Interviewer: The target is a bacterial plasmid stabilization protein: MTYRVQITRAAAKTIQALDKPIRRRVLTAIEGLATNPRPHGCVKLTGHDAWRIRVGDYRIVYEIHDAVLLIIVIDAGHRREIYRD

The starting design is a nanobody: QVQLQESGGGLVQAGGSLRLSCAASGRDLNIAQTGWYRQAPGKEREFVATINILGNTLYADSVKGRFTISRDNAKNTVYLQMNSLKPEDTAVYYCAADDYVQLTGPDREEYYDYWGQGTQVTVSS

The two are predicted to dock like this:
Amino acid sequence: MTYRVQITRAAAKTIQALDKPIRRRVLTAIEGLATNPRPHGCVKLTGHDAWRIRVGDYRIVYEIHDAVLLIIVIDAGHRREIYRD
Amino acid sequence: QVQLQESGGGLVQAGGSLRLSCAASGRDLNIAQTGWYRQAPGKEREFVATINILGNTLYADSVKGRFTISRDNAKNTVYLQMNSLKPEDTAVYYCAADDYVQLTGPDREEYYDYWGQGTQVTVSS
């Protein structure tokens, strides 16, 4: 099963502002969520209906909508600037 | 309000070339999946090419090696360079873009939320 992967406009702007090497790694990791929505090292965020993965010093926050096979990336940022568990 | 405006269509002899442009207002194509579709009279609209926010491209088999999609970020414009044109390429060509940034499904018509009015391409034999 393959999930549809969307990125909010706000998260996409943040990701596009990253230096090319880390931007490529971040987008590749997000793309991988389509076939593996809960990869090793993912964390469900306490108090939120959302999940987090890490790529280098960056954290990617996303929602998983299993019933409609949809993933929405809602936030991206440096580790100290994103939601805690 | 999002608007997509196609241009560059016209009449060309078989073997010739055309470059289509899709200029956007109200949607930043740097953070969009953008595609070209075409519709010949009496046929369903079909996928031609797409470019995503990574710059990854996908082409329909019928145009592979002849058509090239590209993006000019400064002009908020996506292009379709069409070479070695055949009469079978005759169609109205549409530009399409997503509302949410799609990273998957580049050939899925239902993933595109905004459509241009189309530009006619006619290839004479």

How does it sit?

Designer: Numbering each chain sequentially, CDR3 residues V101 and L103 pair backbone to backbone with a target strand at I7 and V5. CDR1 and CDR2 lean on the target's helical residues Q16 and L27. Every structure and every shift in binding here is computed, not measured.

Interviewer: What does Q102R+G105H+D113S do?

Designer: In CDR3, Q102 hydrogen-bonds to target R4 and rests on target Q6, while G105 and D113 make no lasting contact. Predicted affinity falls. The variant has no reliable pose, so contacts cannot say why.

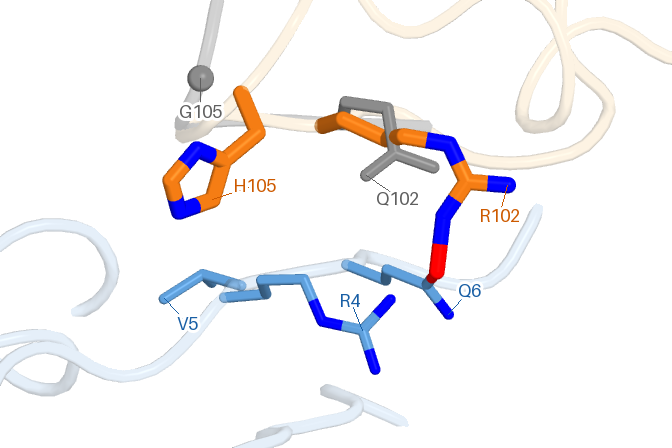
Q102R and G105H near target R4, V5 and Q6, with old side chains gray, new ones orange and target residues blue. Only one of the repeated predictions is pictured each time, with dashes for its possible hydrogen bonds; a bond that most other predictions lack is treated as absent in the text.

Interviewer: And I53N?

Designer: I53, in CDR2, lies against target L27. The modelled interaction gets much weaker, with no dependable placement. A polar amide probably suits that greasy helix surface poorly.

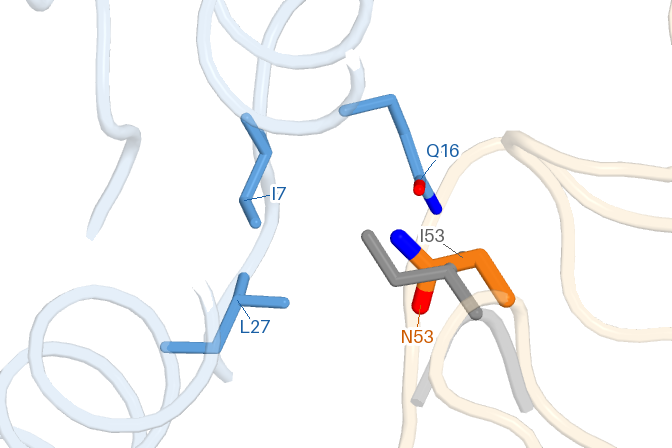
I53N laid onto the earlier pose, with target I7, Q16 and L27.

Interviewer: What about Q102R alone?

Designer: This replaces only the glutamine touching target R4 and Q6. Predicted affinity falls sharply, and the pose is uncertain. Arginine may be repelled by target R4, which would fit both variants carrying it.

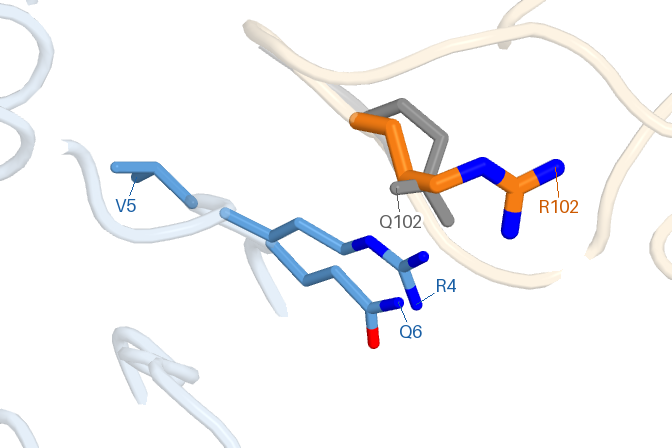
Q102R beside target R4, V5 and Q6.

Interviewer: How does Y111N fare?

Designer: The ring of CDR3's Y111 rests on target R4. The modelled interaction becomes far weaker, and no clear pose emerges. This design seems to depend on that ring.

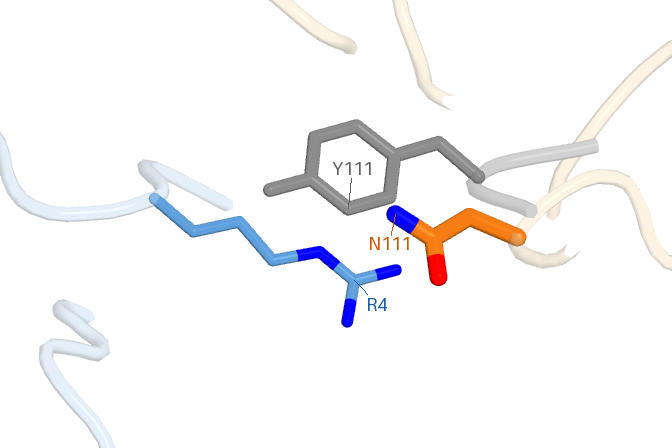
Y111N laid onto the earlier pose, with target R4.

Interviewer: What about N30D+N52D+D107G?

Designer: CDR1's N30 has a backbone hydrogen bond with target Q16; N52 in CDR2 and D107 in CDR3 have no regular partner. Predicted affinity falls steeply. Without a trustworthy pose, the cause stays open.

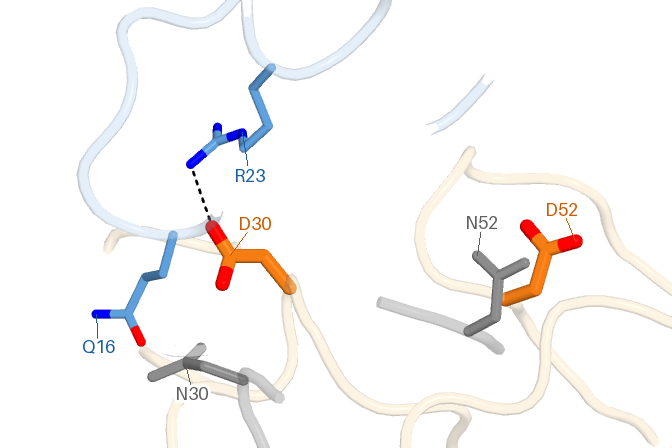
N30D and N52D with target Q16 and R23.

Interviewer: And R27K+D99G+Y100E?

Designer: CDR1's R27 sits near the like charge of target R9. In CDR3, D99 holds that arginine by a salt bridge and a backbone hydrogen bond, and Y100 touches target Q6. The modelled interaction gets much weaker, leaving the placement unresolved. Losing the salt bridge or the ring could each contribute.

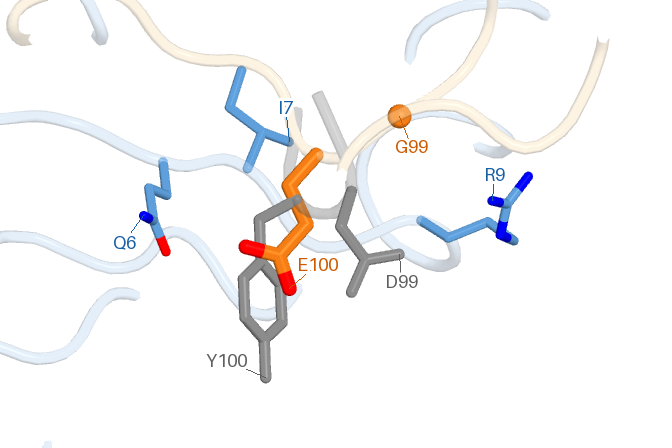
Y100E and D99G with target Q6, I7 and R9.

Interviewer: What happens with G105Y?

Designer: This CDR3 glycine has no consistent contact. Predicted affinity rises, and the variant becomes the running best. Tyrosine lies against target R4 and hydrogen-bonds to the backbone of target T2, probably extending the grip along the strand. Binder Y100 also gains target I72, although D99 loses its backbone bond to target R9 and Q102 its packing on target Q6.

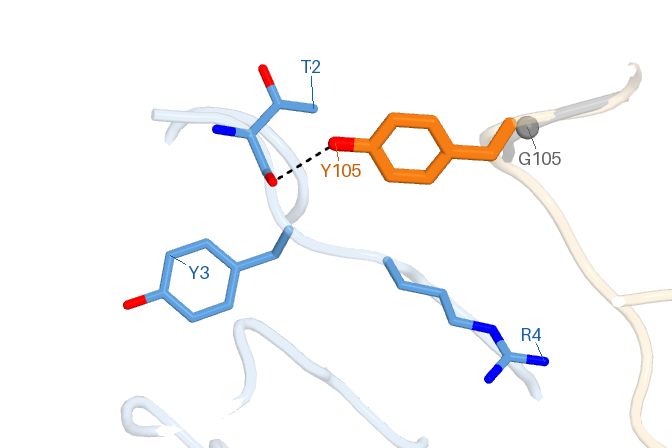
G105Y with target T2, Y3 and R4.

Interviewer: From there, what does L29A+L103F+R108D do?

Designer: Besides its backbone pairing, L103 nestles against target V5, I7 and I30. L29 in CDR1 and R108 in CDR3 have no stable contacts. The modelled interaction gets far weaker. Phenylalanine adds target L27 and E31, but binder I53 and L54 leave L27. Binder I31 leaves target Q16 and, with A32 and I53, meets target R9. The larger ring may displace CDR2.

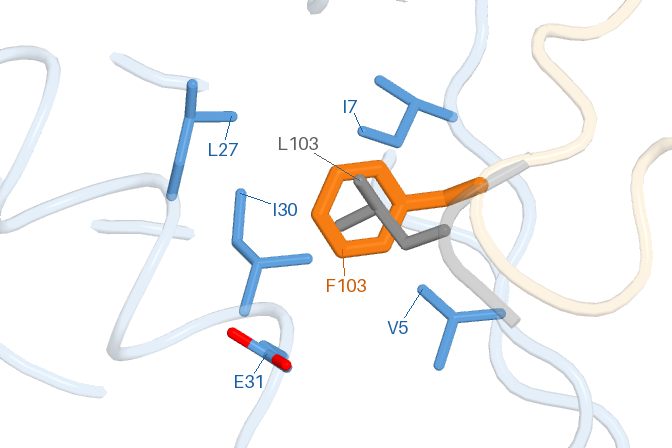
L103F among target V5, I7, L27, I30 and E31.

Interviewer: And L103F+R108D+D113A?

Designer: The same packed leucine changes, with two CDR3 residues that lack steady partners. Predicted affinity falls a long way, and there is no credible pose to explain it.

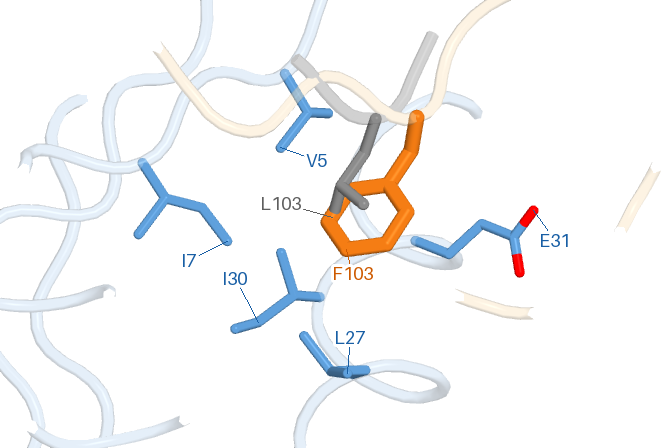
L103F with target V5, I7, L27, I30 and E31.

Interviewer: What about T104M?

Designer: CDR3's T104 touches target V5 and hydrogen-bonds to its backbone. The result is a much weaker modelled interaction. Methionine reaches target R4, V5 and A34 but makes no hydrogen bond; binder Q102 regains target Q6, while Y100 loses target I7. Extra packing apparently cannot replace threonine's bond to the strand.

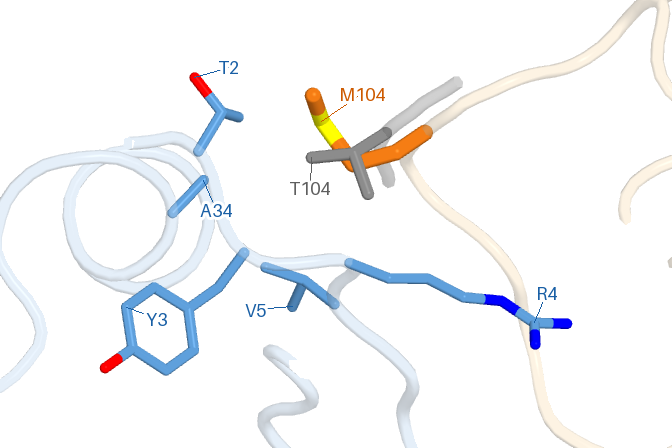
T104M with target T2, Y3, R4, V5 and A34.

Interviewer: How does N56G+L103F+R108D do?

Designer: CDR2's N56 only grazes target E31, L103 sits in its hydrophobic patch, and R108 has no regular contact. Predicted affinity falls heavily. The placement is too uncertain to suggest a cause.

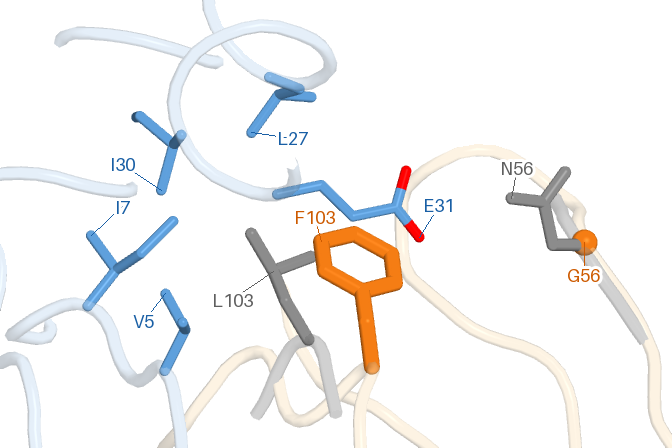
L103F and N56G laid onto the earlier pose, with target V5, I7, L27, I30 and E31.

Interviewer: And L103F by itself?

Designer: Only the leucine against target V5, I7 and I30 changes. The modelled interaction gets much weaker. Phenylalanine keeps those contacts and the backbone pairing, and adds target L27 and E31, so the contacts do not explain the loss. Touching more need not mean fitting better.

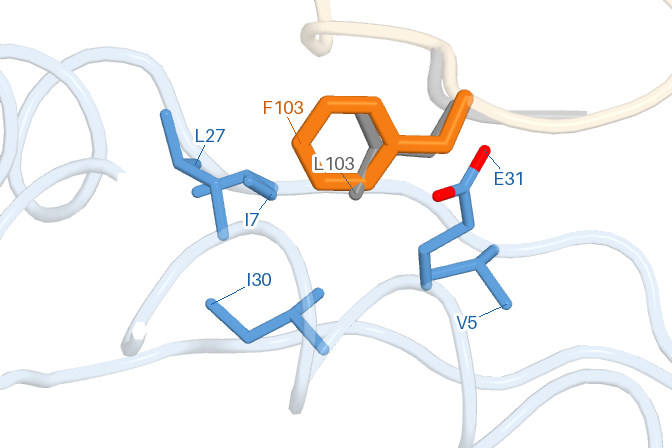
L103F beside target V5, I7, L27, I30 and E31.

Interviewer: What does N30D+N52D+N56L do?

Designer: In the running best, N30 brushes target Q16, while N52 and N56 skim target E31. There is a large fall in predicted affinity. D30 makes a backbone hydrogen bond with target Q16 and Q102 regains target Q6, but D52 and L56 hold nothing. Repulsion between binder D52 and target E31 is one possibility.

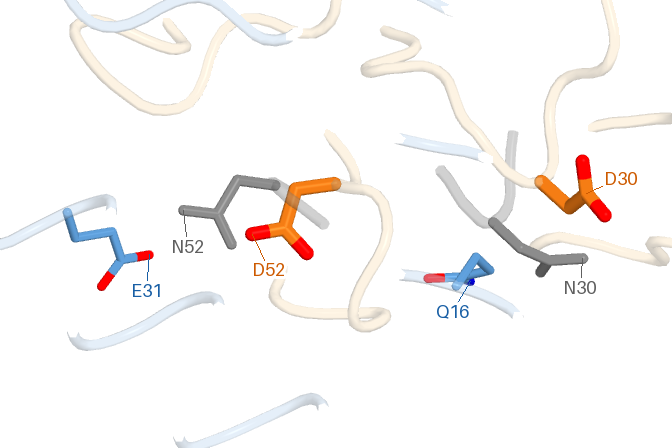
N30D and N52D with target Q16 and E31.

Interviewer: What about L29A+L103F+D113A?

Designer: L103 touches target V5, I7 and I30, whereas L29 and D113 have no persistent contact. The modelled interaction gets stronger, making this the running best. F103 again adds target L27 and E31. Binder I31 leaves target Q16, and I53 and L54 move from target L27 to A12, with I53 gaining a backbone hydrogen bond to target Q16.

Neither alanine engages the target. Together they may let the loops settle around the ring, but that is uncertain, since each appears separately with F103 only alongside R108D.

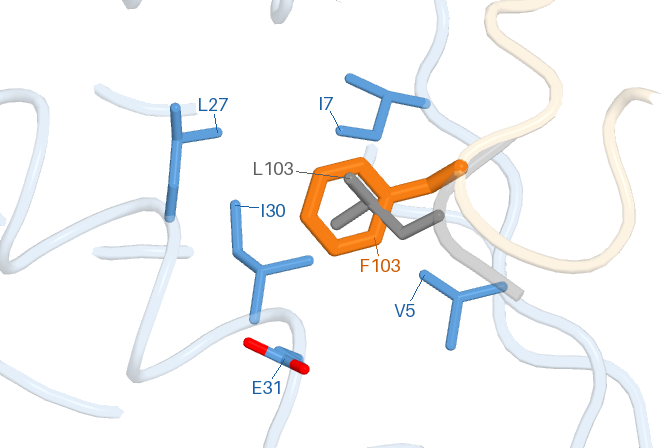
L103F against target V5, I7, L27, I30 and E31.

Interviewer: On that design, what does N30Q+A32D+F103Y do?

Designer: In CDR1, N30 now has a backbone hydrogen bond with target R9, and A32 rests against that arginine. F103 occupies the patch between strand and helix. Predicted affinity falls sharply, with no settled pose. Burying a hydroxyl in that patch may be costly, though the CDR1 changes could also matter.

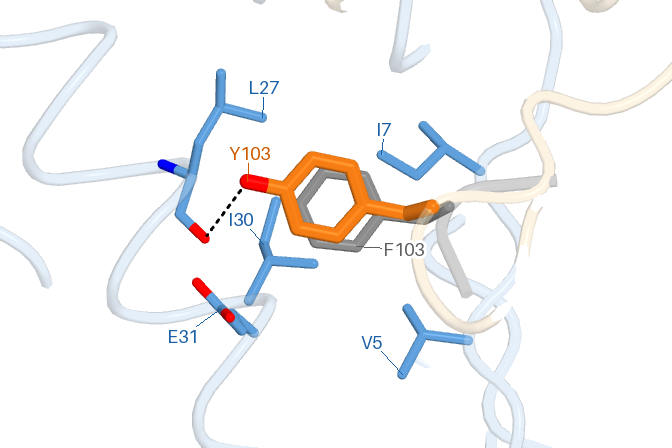
F103Y with target V5, I7, L27, I30 and E31.

Interviewer: And Y111N in this background?

Designer: Y111 still lies on target R4. Predicted affinity is essentially unchanged, and the running best stays. Asparagine hydrogen-bonds to that arginine. Binder Y105 now covers it too, which may be why losing the ring matters less than in the starting design.

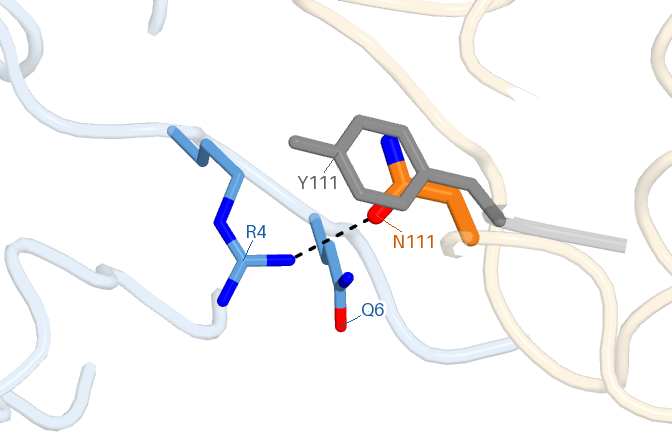
Y111N with target R4 and Q6.

Interviewer: How about N30D+D99E+F103L?

Designer: N30 and D99 hold target R9, by backbone hydrogen bond and salt bridge respectively, and F103 fills its patch. The modelled interaction holds about level, so these changes are not kept. D30 forms a salt bridge with target R9, which E99 hardly reaches. L103 keeps the backbone pairing but loses target L27. One salt bridge may be standing in for the other.

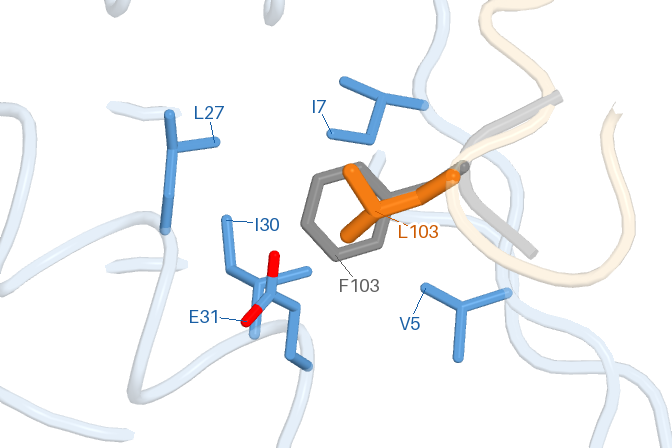
F103L with target V5, I7, L27, I30 and E31.

Interviewer: Which design is best overall?

Designer: The one carrying L29A+L103F+G105Y+D113A: QVQLQESGGGLVQAGGSLRLSCAASGRDANIAQTGWYRQAPGKEREFVATINILGNTLYADSVKGRFTISRDNAKNTVYLQMNSLKPEDTAVYYCAADDYVQFTYPDREEYYAYWGQGTQVTVSS

Its predicted affinity is far above the starting design's, with moderate confidence in the modelled interface.

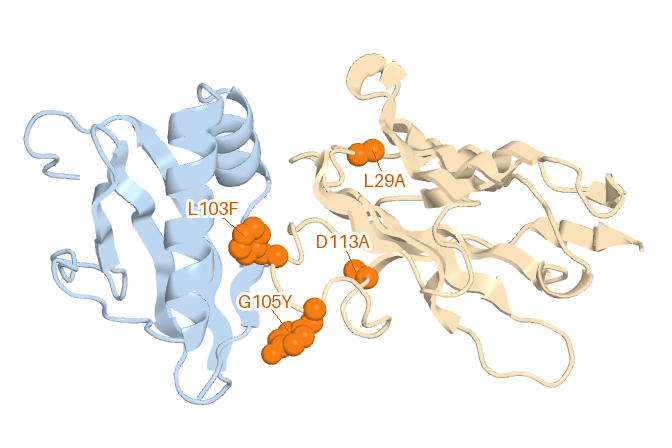
The final complex, target pale blue and binder pale orange, with side chains that differ from the start as orange spheres.

Interviewer: What does this target want from a binder?

Designer: The predictions favor a CDR3 that pairs with the target strand at V5 and I7 through binder positions 101, 103 and 104, with threonine's hydrogen bond at 104. They favor tyrosine at 105 against target R4; with that present in the final design, 111 tolerates asparagine. Position 103 suits a hydrophobic side chain, with phenylalanine part of a gain only alongside L29A+D113A.

The best model also keeps Y100 along the strand, neutral Q102 at target Q6, hydrophobic I53 and L54 against a helix, and an acid beside target R9. The predictions argue against arginine at 102, asparagine at 53, methionine at 104 and L103F on its own. Every variant containing R108D or N52D also fares badly, though neither change appears alone.